# Fitting a minibinder to a HigA family antidote protein

The surface our binder covers is built from helices and their adjoining loops, with hydrophobic patches, exposed backbone and several acidic side chains. It belongs to the HigA family addiction module antidote protein of Rhizobium rosettiformans.

Here is the target: MSDFPPVHPGEVLIGDFLKPLGLSQKVLAKALCISQTHISDVVNGRRAISAETALRLSRYFGTTAEFWIGMQATYELELARDHYQHIIDAEVKPCIA

And here is the starting minibinder, 94 residues long: QYSAKAFLPNKKPFGLAIKFVLAGQNGPTYRSNLAVSKFILQNMKLEDQVEYFSELFEELKFSKEDIRKFKDILVEALPDLKEEVEETFEEVLR

Predicted starting complex, target first:
Amino acid sequence: MSDFPPVHPGEVLIGDFLKPLGLSQKVLAKALCISQTHISDVVNGRRAISAETALRLSRYFGTTAEFWIGMQATYELELARDHYQHIIDAEVKPCIA
Amino acid sequence: QYSAKAFLPNKKPFGLAIKFVLAGQNGPTYRSNLAVSKFILQNMKLEDQVEYFSELFEELKFSKEDIRKFKDILVEALPDLKEEVEETFEEVLR
Repeated sequence: MSDFPPVHPGEVLIGDFLKPLGLSQKVLAKALCISQTHISDVVNGRRAISAETALRLSRYFGTTAEFWIGMQATYELELARDHYQHIIDAEVKPCIA
Repeated sequence: QYSAKAFLPNKKPFGLAIKFVLAGQNGPTYRSNLAVSKFILQNMKLEDQVEYFSELFEELKFSKEDIRKFKDILVEALPDLKEEVEETFEEVLR
């Protein structure tokens, strides 16, 4: 079975975009017209990618904004499954019609 | 099933990241590349996955040997998706 831990979209931003393109966080922050603190928080997993940031990233990198939002939602759901799924299975019954 | 265009990463940076993975780079690119690959496999129809990867590999001039190596990395790292990976890459390599 896969033990692939959840990956924050900030890690995707570094690993699949910044490093392959040789871009620094400082250059990215300037290009997106947002603060370096904001970019640092996203990259380090302290801040979610908001819809506005997703739109800025999509414009700059040529992705869809939905890619960034989808990666954020996937991360949050995977974390929640890791922490809560057993508890939820025990205390919430499916609605059976 | 989502539209293929709704979730696609830009092919050039993602393809360059795959080259880093094939070179054996240990670091954030390995984990992140696997996460994006998993996202594509889980959220796109087979035909859209095949189109995306085929165009990416052609555009960035991957050899068939490299494509097979990447497939093997995905199968090893994402065993729950082995059948999906093999089905997609069988078509990509056709």

The binder meets this surface mainly through an early loop and its first two helices. Every structure we discuss is modelled, and every effect on binding is computed from those models rather than measured. Each variant is made from, and compared with, the best design so far, which we call the parent sequence.

## Proline 13 to asparagine

We begin in the binder's first helix, where Pro13 rests against the target's Phe17 and Leu21. Asparagine is predicted to weaken binding greatly. The binder can no longer be placed reliably, perhaps because a polar amide is a poor substitute for a compact ring on this hydrophobic patch.

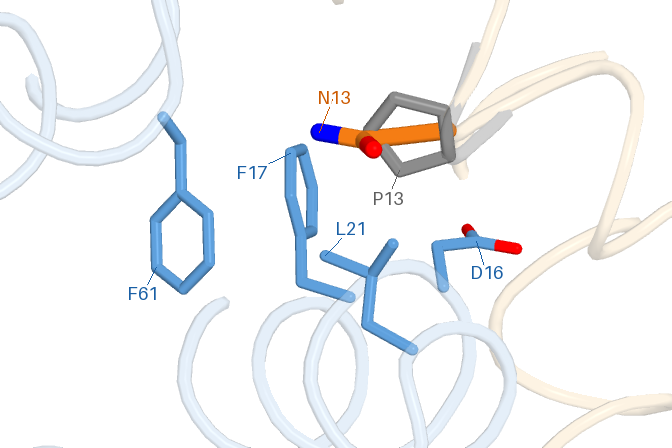
Proline 13 to asparagine, with the old side chain gray, the new one orange, and target Asp16, Phe17, Leu21 and Phe61 blue. In every panel, a dashed line is a polar contact in that particular model; the discussion ignores those that don't recur across predictions.

## Phenylalanine 39 to asparagine

In the second helix, Phe39 covers the target's Gly70 and Met71. With asparagine, predicted affinity decreases. Asn39 reaches only Met71, although binder Ser32 gains contact with target Gly15. A broad ring probably covers the surface over a glycine better than a short amide can.

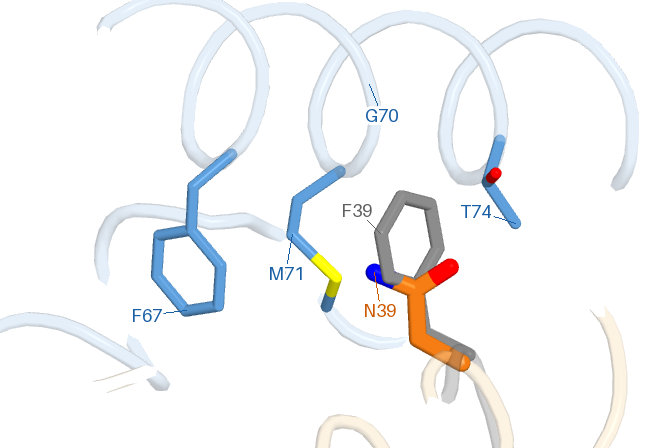
Phenylalanine 39 to asparagine, beside target Phe67, Gly70, Met71 and Thr74.

## Serine 32 to glutamate

Ser32, also in the second helix, touches target Val12 and hydrogen-bonds to Asp16. The glutamate variant ranks far lower. No dependable model of the complex emerges, but we can suspect both crowding and repulsion from the target's Asp16 and Glu11.

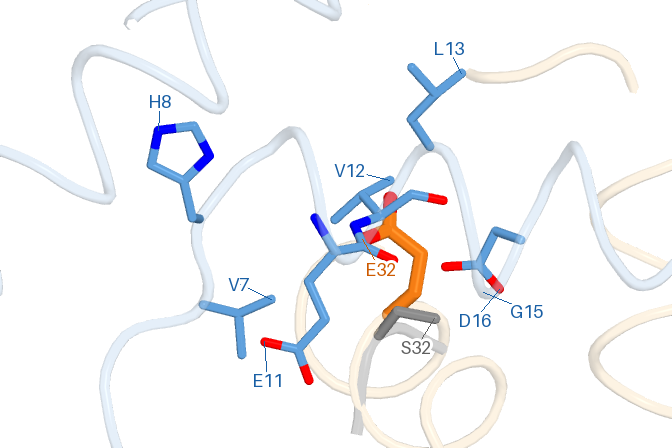
Serine 32 to glutamate, overlaid on the parent's pose near target Glu11, Val12, Gly15 and Asp16.

## Alanine 17 to tryptophan

From the first helix, Ala17 lies against target Asp16. Tryptophan is expected to reduce affinity sharply. The binder's position becomes uncertain, plausibly because an indole cannot fit where a methyl group sits.

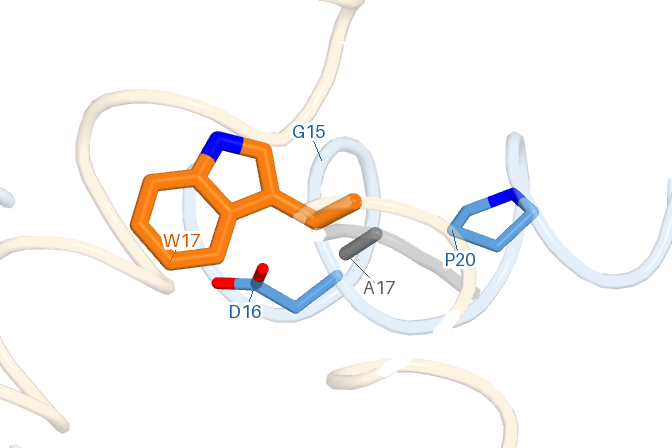
Alanine 17 to tryptophan, overlaid on the parent's pose near target Gly15, Asp16 and Pro20.

## Alanine 17 to leucine

Now leucine replaces that same alanine against target Asp16. This is predicted to be strongly deleterious. Again there is no convincing placement, and together the two replacements suggest that there is room only for a small side chain.

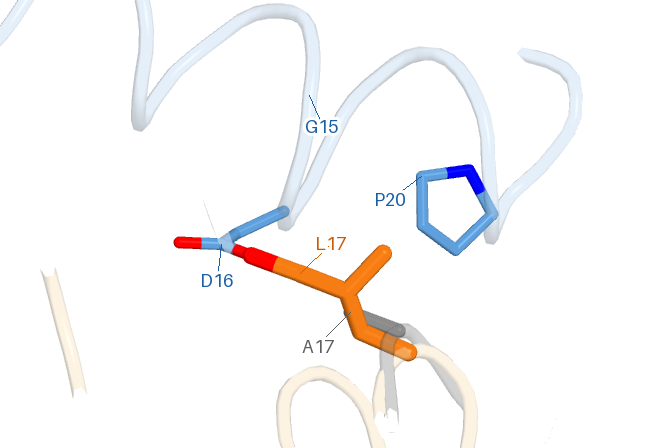
Alanine 17 to leucine, with target Gly15, Asp16 and Pro20.

## Asparagine 33 to glutamine

In the second helix, Asn33 hydrogen-bonds to target Asp16 through both backbone and side chain. Glutamine, one methylene longer, is predicted to be neutral. Only the backbone bond survives. Meanwhile, binder Phe7 gains backbone hydrogen bonding to target Thr64 and contact with Phe67, which binder Pro9 lets go. These changes may offset one another, and the parent sequence stays as it is.

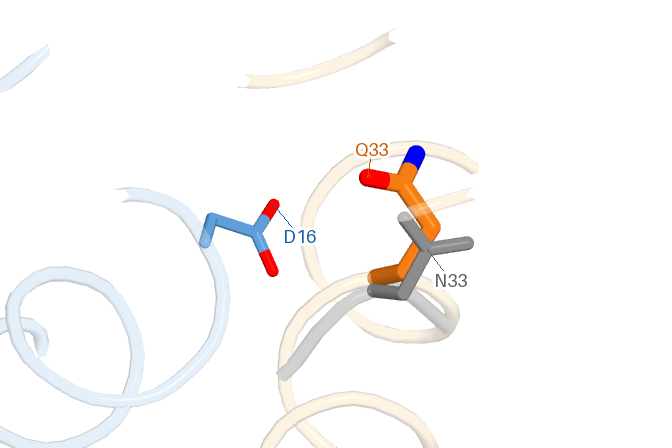
Asparagine 33 to glutamine, next to target Asp16.

## Phenylalanine 7 to leucine

In the binder's early loop, Phe7 leans on target Glu66. Leucine is predicted to strengthen binding. It touches the same residue, so the contacts do not explain the gain, though a smaller side chain may settle more easily here. Leu7 joins the parent sequence.

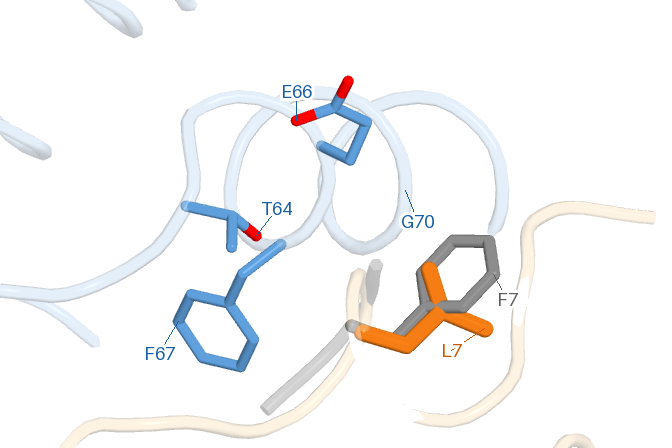
Phenylalanine 7 to leucine, with target Thr64, Glu66, Phe67 and Gly70.

## Phenylalanine 39 to asparagine, alongside Leu7

In this parent sequence, Phe39 contacts target Phe67 as well as Gly70 and Met71. With asparagine, predicted affinity falls steeply. Asn39 holds no consistent contact with the target. The penalty is larger than before, possibly because the ring now has more packing to lose.

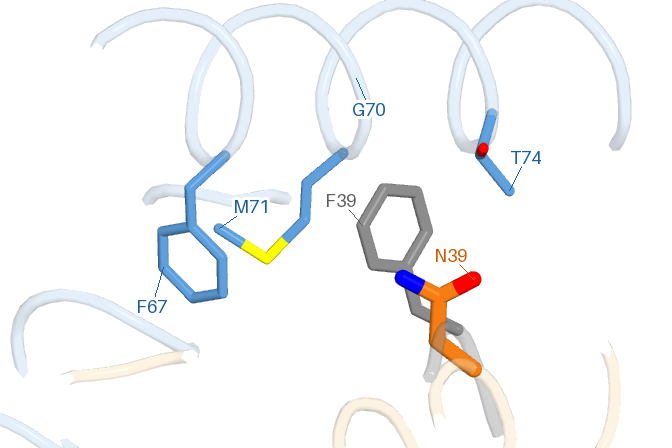
Phenylalanine 39 to asparagine in the Leu7 design, near target Phe67, Gly70, Met71 and Thr74.

## Asparagine 33 to arginine

We return to Asn33 and its hydrogen bonds with target Asp16. Arginine ranks far lower. You might imagine a salt bridge, but the modelling yields no trustworthy complex. The long side chain may simply lack room so close to the target.

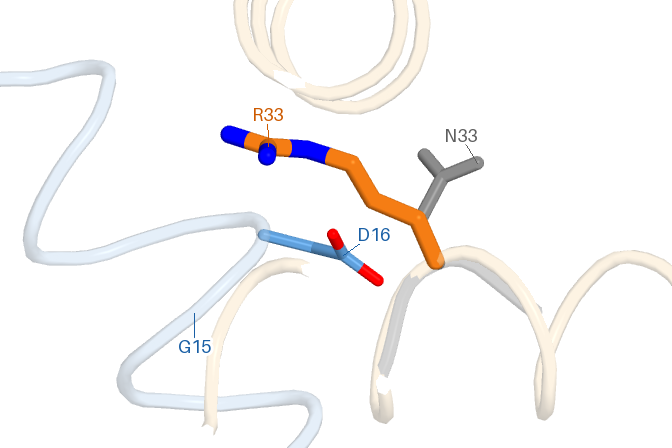
Asparagine 33 to arginine, beside target Gly15 and Asp16.

## Asparagine 33 to threonine

Threonine puts a short, branched alcohol in place of the amide that bonds to target Asp16. Predicted affinity increases. Thr33 keeps both the backbone and side-chain bonds, and its hydroxyl may suit the short distance better. The binder's loop also adjusts: the Leu7 backbone bonds to target Thr64, and Leu8 meets target Thr63 and Phe67 as Pro9 leaves the latter. We carry Thr33 forward with Leu7.

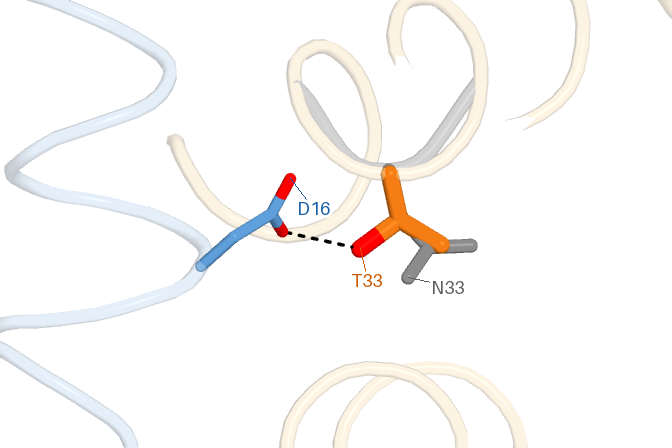
Asparagine 33 to threonine, with target Asp16.

## Asparagine 10 to leucine

The binder's loop residue Asn10 hydrogen-bonds to the backbone of target Phe61 and Gly62. Leucine is predicted to be deleterious. It touches target Phe61 and Thr63, but those bonds disappear, as do the new contacts of binder Leu7 and Leu8. Binder Arg31 does pick up target Val7, yet added packing apparently cannot replace the loop's polar anchor.

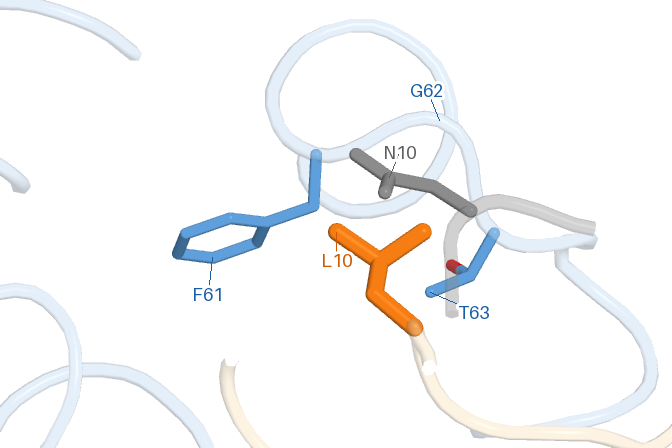
Asparagine 10 to leucine, beside target Phe61, Gly62 and Thr63.

## Glutamate 76 to lysine

Glu76, in the binder's fourth helix, has no lasting contact with the target. Reversing its charge leaves predicted affinity about the same. Lysine finds no partner either, which likely explains the indifference, and we keep glutamate.

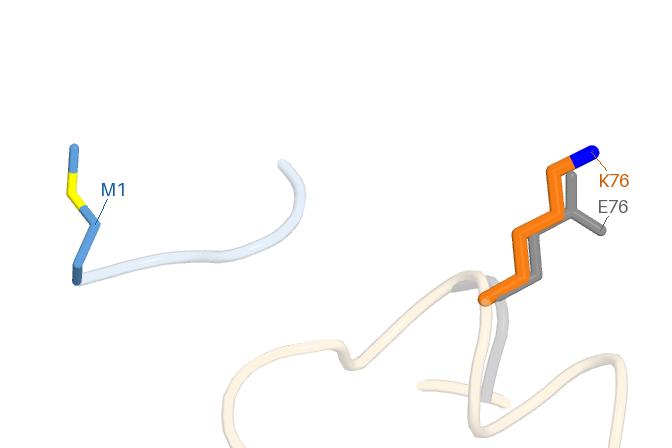
Glutamate 76 to lysine, shown with target Met1.

## Phenylalanine 14 to isoleucine

Back in the first helix, Phe14 sits against target Asp16. Isoleucine is expected to reduce affinity. It touches both Asp16 and Phe17, and binder Pro9, Pro28 and Lys38 gain contacts too. However, Leu7 loses its bond to target Thr64, and Leu8 leaves target Thr63 and Phe67. That disturbance of the loop may outweigh the gains.

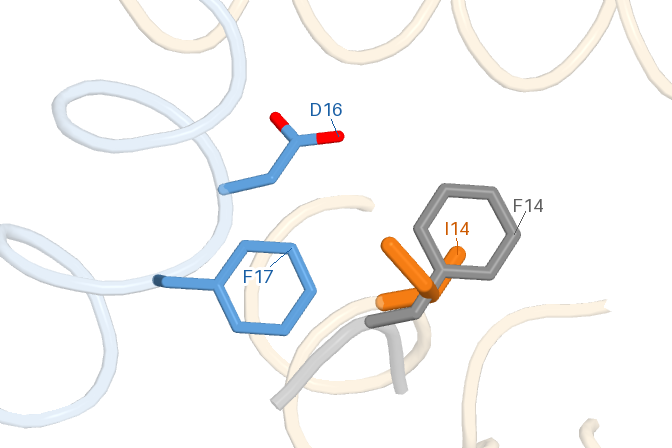
Phenylalanine 14 to isoleucine, with target Asp16 and Phe17.

## Leucine 34 to isoleucine

Leu34, in the second helix, meets target Phe4. Its isomer ranks about level. Ile34 keeps the contact, while binder Arg31 takes over from Ala35 in touching the same ring. Either hydrophobic shape seems acceptable, and the parent sequence retains leucine.

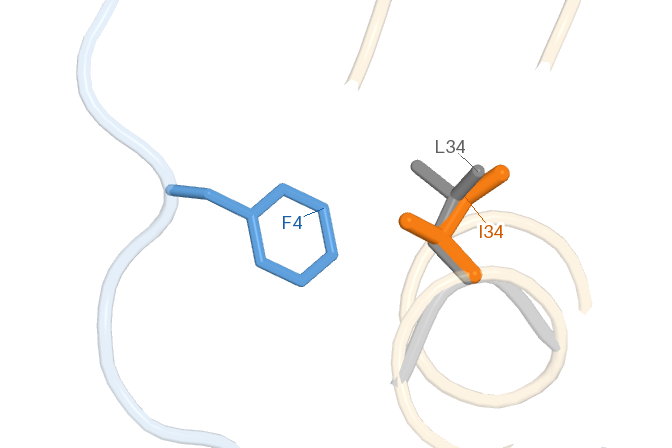
Leucine 34 to isoleucine, next to target Phe4.

## Threonine 33 to alanine

Thr33 holds target Asp16 through its backbone and its hydroxyl. Alanine is predicted to weaken binding substantially. Only the backbone bond remains, and binder Phe39 loses target Phe67 while Ser32 gains target Gly15. The missing hydroxyl probably matters, but glutamine gives up the side-chain bond without a penalty, so that bond is unlikely to be the whole explanation.

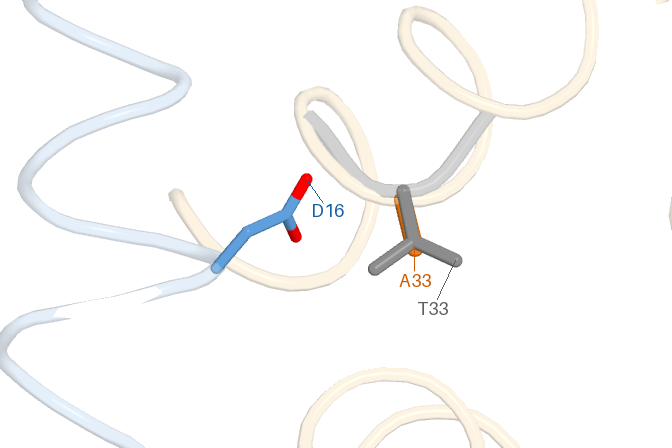
Threonine 33 to alanine, beside target Asp16.

## Phenylalanine 20 to lysine

Phe20, in the first helix, lies across the target's Lys19 and Pro20. The lysine variant ranks lower. It retains only Pro20, and binder Arg31 loses its hydrogen bond to the backbone of target Pro6. The likely cost is trading a flat nonpolar face for a positive charge beside another lysine.

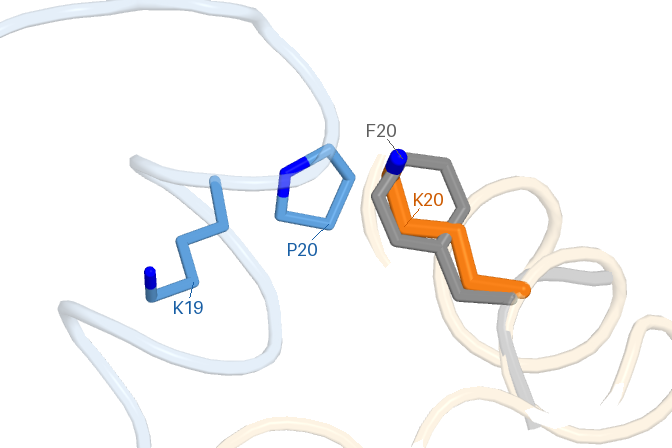
Phenylalanine 20 to lysine, with target Lys19 and Pro20.

## Proline 13 to tryptophan

Here tryptophan replaces the proline that rests on target Phe17 and Leu21. Predicted affinity decreases markedly. Trp13 reaches target Asp16, Phe17, Thr63 and Phe67 but leaves Leu21. Binder Leu8 also loses target Thr63, and Asn10 its bond to target Phe61. The large ring appears to make its contacts at the neighboring loop's expense.

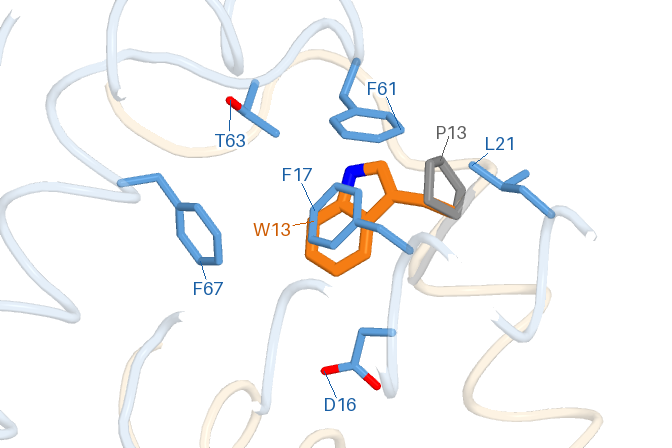
Proline 13 to tryptophan, among target Asp16, Phe17, Leu21, Phe61, Thr63 and Phe67.

## Leucine 16 to alanine

The binder's Leu16, in the first helix, only grazes target Pro20 and Leu21. Alanine is predicted to be highly deleterious. It still brushes Pro20, and so small a change in contacts hardly accounts for the result. Leucine may instead support the binder's own fold.

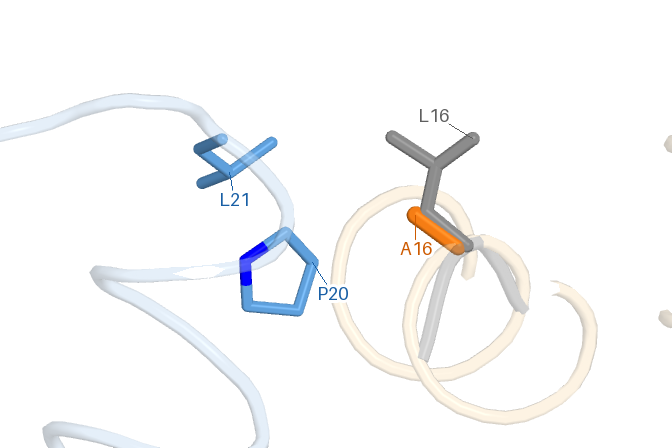
Leucine 16 to alanine, near target Pro20 and Leu21.

## Serine 32 to methionine

Methionine replaces the serine that touches target Val12 and bonds to Asp16. This is expected to reduce affinity greatly. As with glutamate, the binder finds no reliable position. Since methionine is uncharged, excess size or the lost hydroxyl explains the pair better than repulsion alone.

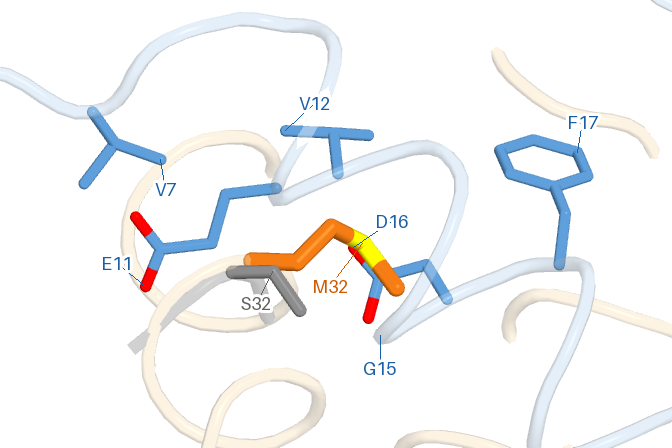
Serine 32 to methionine, overlaid on the parent's pose near target Glu11, Val12, Gly15 and Asp16.

## What this target wants from a binder

The best design combines phenylalanine 7 to leucine with asparagine 33 to threonine. It ranks far higher than the start, and its interface is predicted with confidence.

Its sequence is: QYSAKALLPNKKPFGLAIKFVLAGQNGPTYRSTLAVSKFILQNMKLEDQVEYFSELFEELKFSKEDIRKFKDILVEALPDLKEEVEETFEEVLR

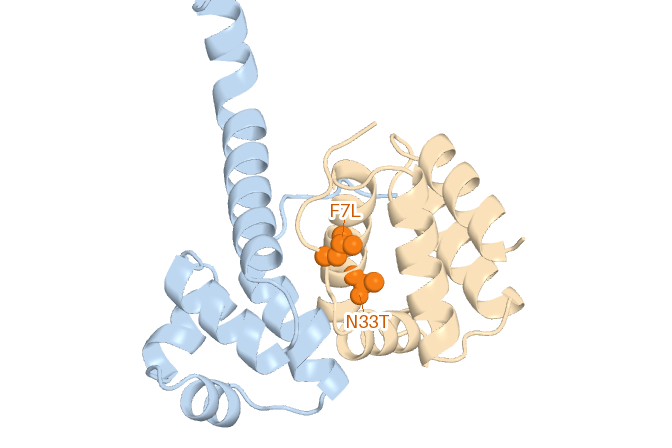
The whole complex, with the target pale blue, the binder pale orange, and Leu7 and Thr33 as orange spheres.

The predictions favor a close fit around target Asp16: alanine at binder position 17, and short hydrogen-bonding side chains at 32 and 33, with serine and threonine respectively the best of those tried.

Around that center, they favor nonpolar surfaces of matching shape. Binder Pro13 covers target Phe17 and Leu21, binder Phe20 covers Lys19 and Pro20, and binder Phe39 covers Phe67, Gly70 and Met71. Leucine is preferred at binder positions 7 and 16, while 34 accepts leucine or isoleucine. In the loop, Asn10 supplies hydrogen bonds to exposed target backbone. Binder Arg31 and Lys38 form modelled salt bridges with target Glu11 and Glu78, though no variant tests them.

The predictions argue against bulk at binder positions 13, 17 and 32, arginine or alanine at 33, isoleucine at 14, and polar replacements at 13, 20 and 39. They also caution against trimming Leu16, or adding hydrophobic contacts at the cost of the loop's hydrogen bonds.